# Designing a nanobody against a DUF5615 domain-containing protein

Target, the DUF5615 domain-containing protein: MKFVVDAQLPPSLADWLKTQGFDADHVSSLLSLDASDDDIWRLARTERRIIVTKDRDFALWASDRREGPQVVWLRIGNATTRSLLIWLTPKWPLIQDRLNEGVHLIEVRA

Starting nanobody, numbered sequentially rather than by an antibody scheme: QVQLQESGGGLVQPGGSLRLSCAASGFISSDTIMSWVRQAPGEGREWVSSIYESGGIIWYADSVKGRFTIARDNVKNTLYLLMDSLKSDDTAVYYCAKLAVGSDVNTADYWGQGTQVTVSS

Co-folded model of the target and the binder:
């Protein structure tokens, strides 16, 4: 599985995904700072990357577009990188199983 | 033995909205994955959405993503399906169910009686 981590999430989340054995990059290493959400969507589609985001717009786009990237929507407020990873780590096996099953939209709530 | 009772179905025009409810007669642990499943006339059962409340994880079938929202009220022991932007293809009997395996309708431990949703102009 390949991932792109959206700008509102920390680059260390991409690093954490790499420690889990995945190909993952933060959007800041893939696109310019002025890249639009459309640019991120096209990149993810073209490179077959799963989008990890806090932005509900990607979740809505997943609903409106029949063939697009899988989206993991993290509904967590302001959190330190450490708090984010502590919160996400125990949930990841179930999220990964859904991604392996081809689920296109997974919502994760705090 | 837990019994499930769906309600809230009805006739609605395309583009309309409905809220389905599923009341449970017994305790359902927050570790239990609860699901909505639907069956259109003459077709097999189709998984719609699931919620793992304890972990805060929700997932949706491609046919409903972005239009439907699943929610659970543990105090009222009730599962909800909020349905927006309804299409004629959404016409079905909707069931709530406890699925042992995620989105696999063949792993249901129990089903409700179903509520009819009809989307027609």
């Amino acid at each position: 599985m390949k991932f792109v981590v959206d700008a509102q999430l920390p680059p260390s989340l991409a690093d954490w995904l790499k420690t889990q054995g995945f190909d993952a990059d933060h959007v800041s290493s893939l696109l310019s700072l002025d890249a639009s959400d459309d640019d991120i969507w096209r990149l993810a589609r073209t490179e077959r990357r799963i989008i990890v985001t806090k932005d509900r717009d990607f979740a809505l786009w997943a609903s409106d577009r029949r063939e697009g990237p899988q989206v993991v929507w993290l509904r967590i407020g302001n959190a330190t990188t450490r708090s984010l990873l502590i919160w996400l780590t125990p949930k990841w096996p179930l999220i990964q199983d859904r991604l392996n099953e081809g689920v296109h939209l997974i919502e994760v709530r705090a | 033995q837990v019994q499930l009772q769906e309600s809230g179905g009805g006739l609605v025009q395309p583009g309309g909205s409905l809220r389905l409810s599923c009341a449970a007669s017994g305790f359902i642990s927050s570790d239990t994955i609860m699901s909505w499943v639907r069956q259109a006339p003459g077709e097999g059962r189709e998984w719609v959405s699931s919620i793992y409340e304890s972990g805060g994880i929700i997932w949706y079938a491609d046919s409903v993503k972005g239009r439907f929202t699943i929610a659970r009220d543990n105090v009222k022991n009730t599962l909800y399906l909020l349905m927006d932007s309804l299409k004629s293809d959404d016409t079905a009997v909707y069931y709530c169910a406890k699925l042992a395996v995620g989105s696999d309708v063949n792993t249901a431990d129990y089903w409700g009686q179903g509520t009819q949703v009809t989307v027609s102009s």

Every structure and every judgment of binding here comes from computation, not experiment.

## 1. Y52F + I58M

The calculation strongly favors Y52F + I58M over the starting design. Both changes lie in the binder's CDR2. F52 rests against target L94 as the tyrosine did, so that contact needs no hydroxyl. M58 keeps the backbone hydrogen bond and packing with target E107 but leaves target R109.

Nearby, binder E53 gains a backbone hydrogen bond to target R109, and framework Y60 settles against target L105, pairing backbone to backbone. Binder D62 loses its hydrogen bond to target H104, and binder K65 parts from target A62. The longer run of backbone bonding may explain the gain, though neither change can be credited alone. This variant becomes the baseline.

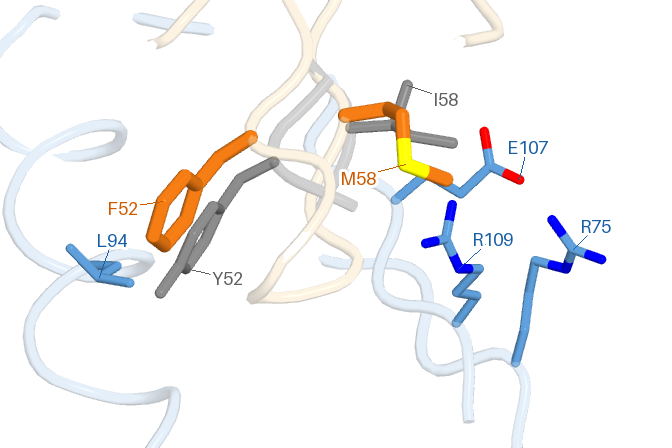
Y52F and I58M near target L94, E107 and R109, with old side chains in gray, new ones in orange and target residues in blue. Dashes in these pictures mark polar contacts in a single prediction; the text follows the consensus of the predictions, so the two can differ.

## 2. G102F

G102F is strongly disfavored, and the baseline stands. This CDR3 glycine has no consistent contact with the target, yet with phenylalanine in its place the binder cannot be positioned reliably. The contacts do not explain why.

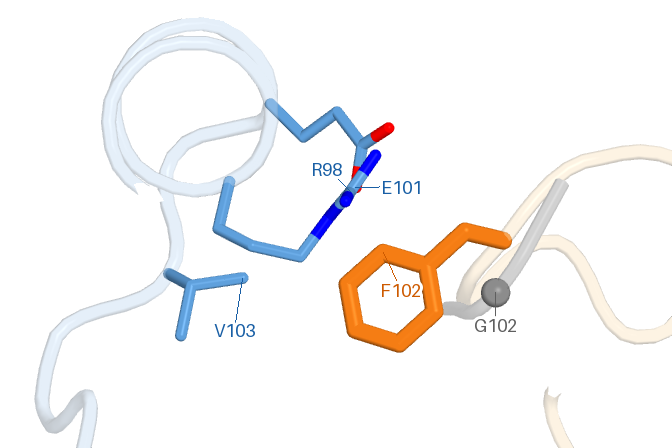
G102F laid onto the baseline pose, beside target R98, E101 and V103.

## 3. G55L + S103G

G55L + S103G is favored by the calculation, and both changes are carried forward. In CDR2, L55 retains glycine's backbone hydrogen bond to target K91 and adds packing against K91 and L94 on a target helix. In CDR3, G103 gives up serine's hydrogen bond to target E101. Binder K65 also loses a bond to the backbone of target S63.

Leucine suits a surface made of another leucine and the hydrocarbon stem of a lysine. That packing may outweigh the lost bonds, but its effect cannot be separated from that of S103G.

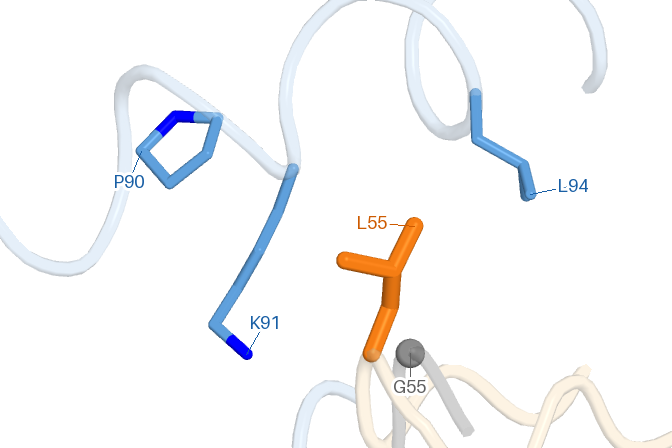
G55L beside target P90, K91 and L94.

## 4. E53D

The calculation is indifferent to E53D, so the baseline keeps glutamate. Either acid at this CDR2 position makes a salt bridge and a backbone hydrogen bond with target R109. The long, flexible arginine can apparently accommodate a shorter partner.

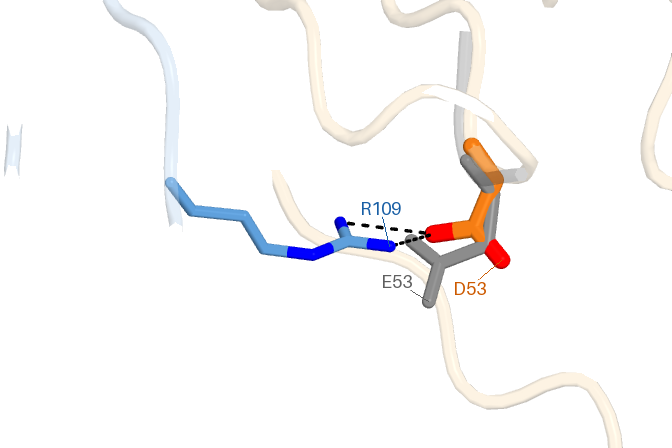
E53D next to target R109.

## 5. F52N + G56V

F52N + G56V is disfavored and set aside. Within CDR2, N52 still touches target L94, while V56 keeps the backbone bond to target R109 and adds packing there. Binder I57 picks up target V108, but binder E53 loses its salt bridge to R109. A polar amide may be a poor partner for leucine, or valine may disturb the arginine; the pair leaves both readings open.

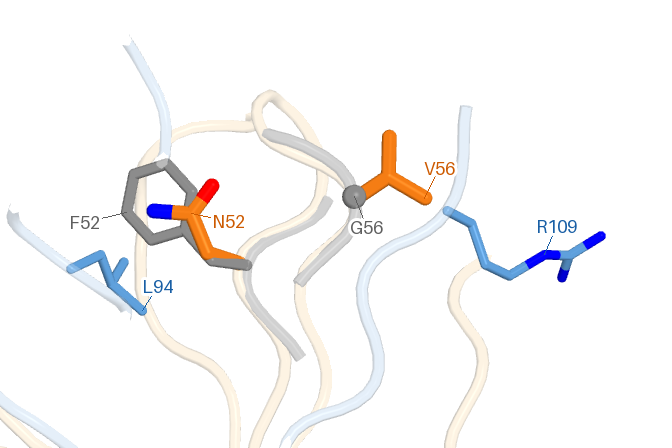
F52N and G56V with target L94 and R109.

## 6. M58P

The calculation strongly disfavors M58P. In the baseline, binder M58 lies against target E107 and pairs with its backbone, whereas the variant has no dependable predicted placement. Proline lacks an amide hydrogen and restricts the main chain, so it probably disrupts the pairing of CDR2 with this target strand.

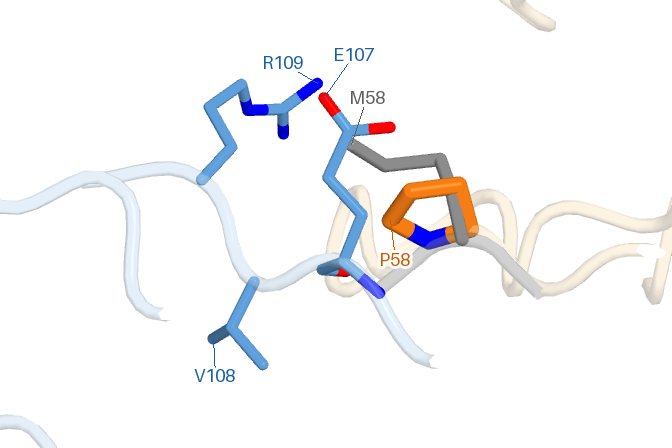
M58P laid onto the baseline pose, alongside target E107, V108 and R109.

## 7. I51L + I57L

I51L + I57L is strongly disfavored. In CDR2, I51 only grazes target R109, and L51 makes no lasting contact. Binder I57 nestles against target K91, L94 and I95, while L57 trades K91 for V108 on the strand. Binder W59 also loses target L94.

Leucine and isoleucine are similarly hydrophobic but branch at different carbons, so shape is the likely issue. The contacts point toward position 57, although I51L could matter within the nanobody itself.

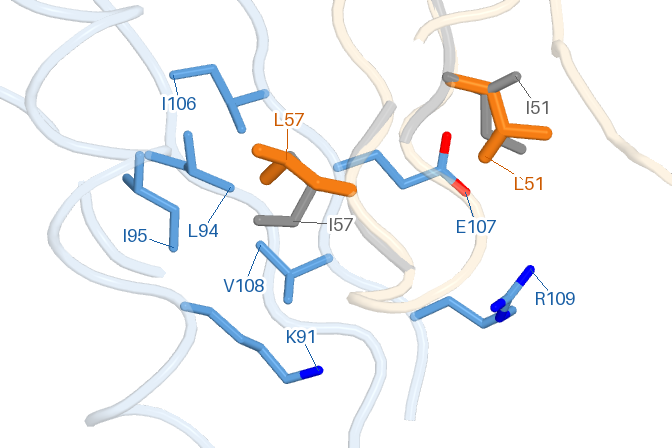
I51L and I57L with target K91, L94, I95, V108 and R109.

## 8. I57M + W59I

With I57M + W59I, the design is strongly disfavored. Baseline I57 covers target K91, L94 and I95, and its CDR2 neighbor W59 spans target L94, R98, V103 and I106. The variant yields no trustworthy complex to compare. Plausibly, a flexible methionine and a much smaller isoleucine cannot fill this largely hydrophobic surface between helix and strand.

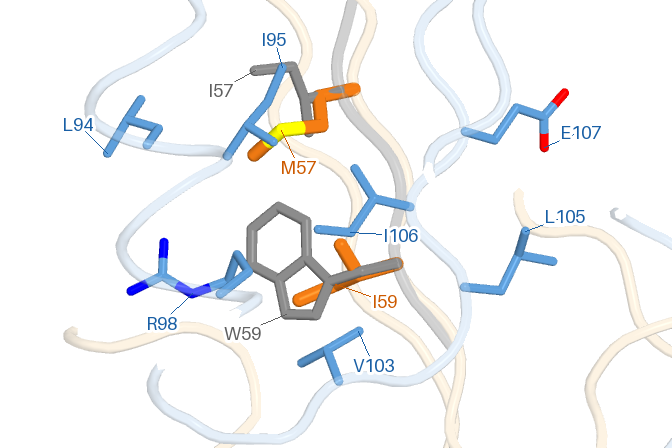
I57M and W59I among target L94, I95, R98, V103 and I106.

## 9. E53R + W59Y

The calculation strongly disfavors E53R + W59Y and finds no convincing way to seat the binder. Arginine replaces the acid that pairs with target R109, which could turn attraction into repulsion. Tyrosine offers a smaller ring to the target patch around L94 and V103. Either change or both may be responsible.

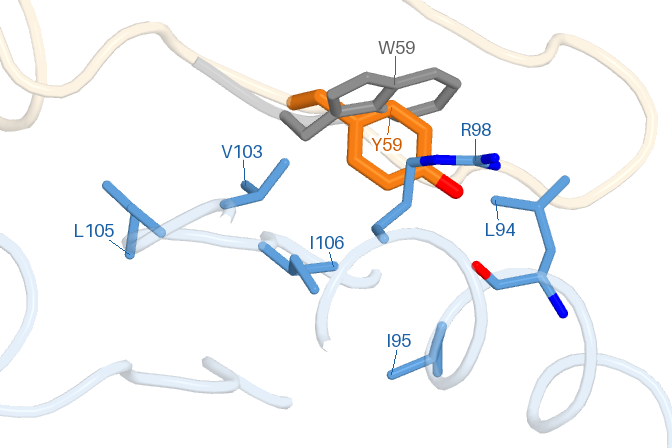
W59Y laid onto the baseline pose, near target L94, R98, V103 and I106.

## 10. E53V + I57E

E53V + I57E is strongly disfavored, and its position on the target is uncertain. Valine cannot reproduce the salt bridge from binder E53 to target R109. Glutamate at binder position 57 would bring a charge against target L94 and I95, where shedding its water is probably costly.

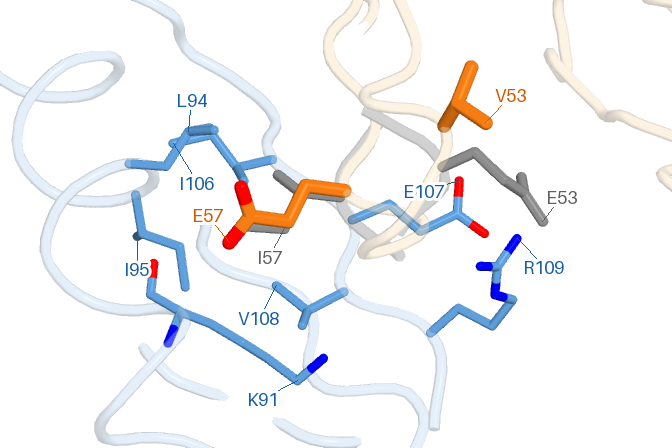
E53V and I57E laid onto the baseline pose, with target K91, L94, I95 and R109.

## 11. L55Y + M58R

Relative to the baseline, L55Y + M58R is strongly disfavored. Binder Y55 keeps leucine's contacts and also reaches target P90. Binder R58 preserves the backbone pairing and forms a salt bridge with target E107, but its charge sits close to target R75 and R109. Meanwhile binder E53 loses its salt bridge, and binder I57 slips off target K91 and I95.

A new salt bridge has to be judged with its surroundings. Here, repulsion and lost contacts seem to outweigh it.

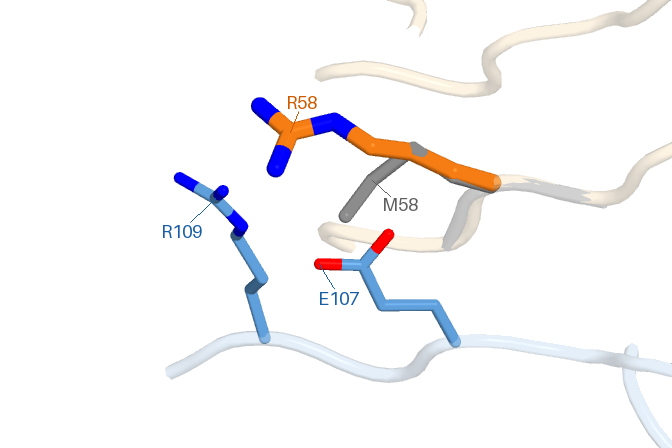
M58R beside target E107 and R109.

## 12. M58H + W59E

The calculation strongly disfavors M58H + W59E. Binder H58 maintains the contacts with target E107 and also leans on R109. Binder E59 forms a salt bridge with target R98 and still meets V103, but tryptophan's contacts with L94 and I106 disappear.

Among other shifts, binder E53 loses its salt bridge, binder I57 exchanges target K91 for V108, and framework D62 approaches the like charge of target E67. An ion pair probably cannot replace the broad tryptophan ring, although histidine may share the blame.

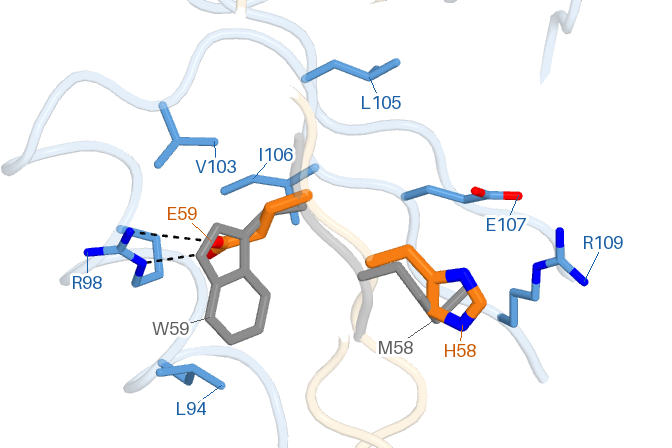
M58H and W59E with target L94, R98, V103, I106, E107 and R109.

## 13. G56M + M58K

G56M + M58K is strongly disfavored, and no reliable arrangement emerges. In the baseline, these binder positions bond to the backbone of target R109 and E107, respectively. A side chain at 56 may strain a conformation that glycine adopts easily, while lysine would put positive charge near target R75 and R109, as arginine does in variant 11.

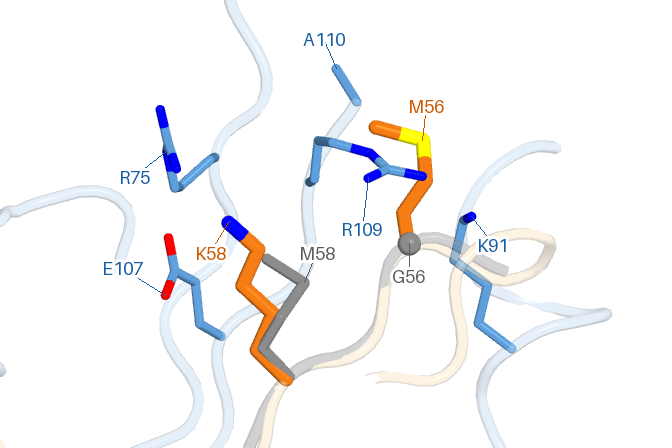
G56M and M58K laid onto the baseline pose, near target R75, E107 and R109.

## 14. W59Y

On its own, W59Y is disfavored. Binder Y59 still contacts target R98, V103 and I106 but no longer reaches L94, suggesting that the larger tryptophan ring is needed to span the patch. The penalty is milder than in variant 9, which implies that E53R adds harm there.

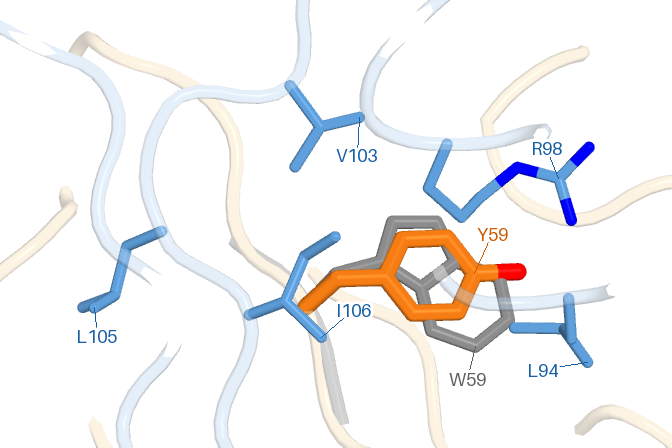
W59Y among target L94, R98, V103 and I106.

## 15. V101G

The calculation favors V101G, which joins the baseline. Neither valine nor glycine at this CDR3 position makes a persistent contact with the target, so the contacts offer no explanation. An indirect effect on loop shape is possible.

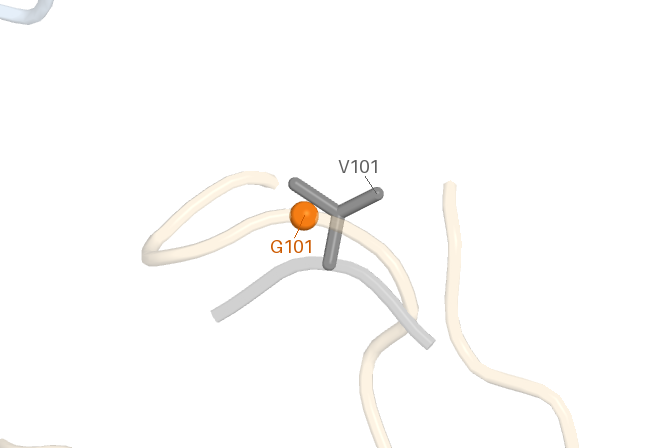
V101G, with no target residue close enough to be drawn.

## 16. F52L

F52L is neither favored nor disfavored, and F52 stays. Leucine takes over the contact with target L94, so an aromatic ring appears unnecessary here. Binder L55 loses its own contact with L94 at no evident net cost.

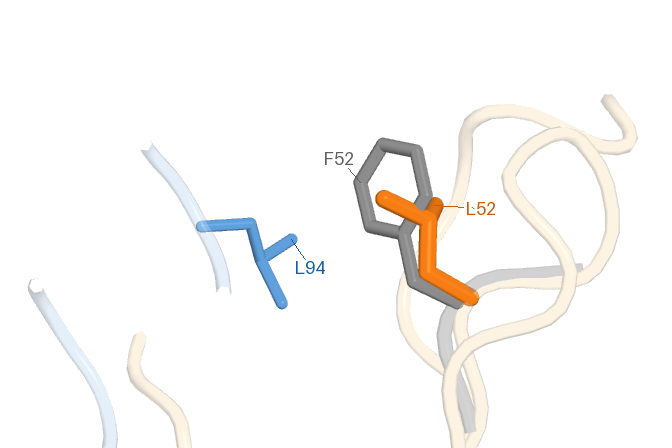
F52L next to target L94.

## 17. F52W + G102H

F52W + G102H comes out about level with the baseline and is not adopted. Binder W52 still meets target L94, and H102 brings CDR3 against target R98 and E101, which glycine only brushes. However, binder L55 loses its packing with target K91 and L94, and binder I57 loses target I95.

Gains and losses may cancel. Since a ring is tolerated at 102 in this setting, variant 2 does not establish that the position requires glycine.

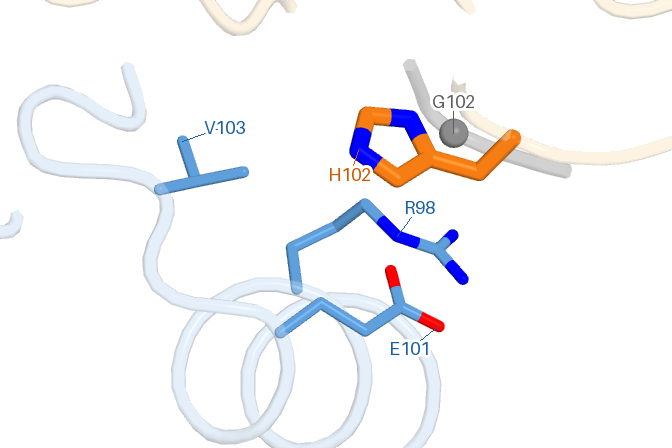
G102H beside target R98, E101 and V103.

## 18. E53R + I57M

E53R + I57M is strongly disfavored by the calculation. Binder R53 loses both the salt bridge and the backbone bond to target R109, consistent with repulsion between arginines. Binder M57 keeps target L94 and I95 but swaps K91 for V108, and binder W59 comes away from L94. The same rearrangement accompanies L57 in variant 7, hinting that isoleucine helps seat the neighboring tryptophan.

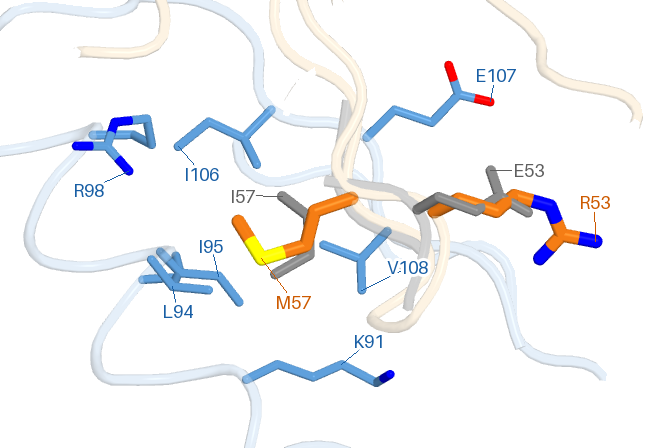
E53R and I57M with target K91, L94, I95 and V108.

## The final design and what the target wants

The best design is variant 15, which carries Y52F + G55L + I58M + V101G + S103G. The calculation strongly favors it over the start and predicts its interface with confidence.

Final sequence: QVQLQESGGGLVQPGGSLRLSCAASGFISSDTIMSWVRQAPGEGREWVSSIFESLGIMWYADSVKGRFTIARDNVKNTLYLLMDSLKSDDTAVYYCAKLAGGGDVNTADYWGQGTQVTVSS

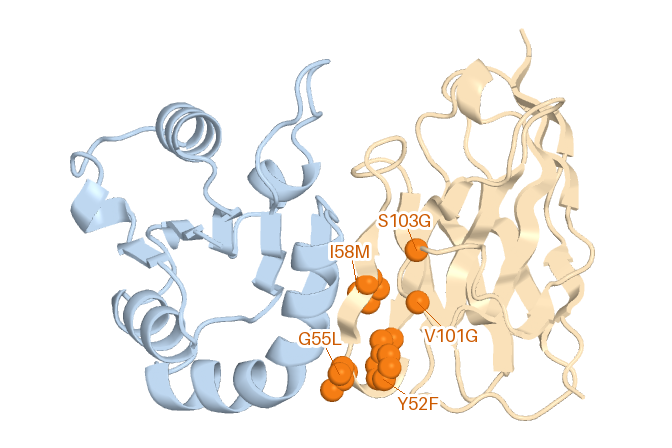
The final complex, with the target in pale blue, the binder in pale orange and side chains that differ from the start as orange spheres.

The predictions favor an interface carried by CDR2 and the adjoining framework. Binder G56, M58 and Y60 pair with the backbone of target R109, E107 and L105, while binder D62 and K65 rest against target H104 and L105. Alongside this pairing, binder I57 and W59 cover the hydrophobic surface around target L94. Every variant replacing either is disfavored, though only W59 is tested alone.

Around that core, the predictions favor an acid at binder position 53 to meet target R109, and a hydrophobic side chain at 52, where phenylalanine and leucine do about equally well. Leucine at 55, methionine at 58 and glycine at 103 each arrive in a favored pair, so their individual worth is uncertain. Glycine at 101 is favored without any steady contact.

The predictions argue against proline at 58 and a smaller side chain at 59. On the less direct evidence of paired changes, they also discourage positive charge at 53 or 58, bulk at 56, and a charged or differently shaped residue at 57.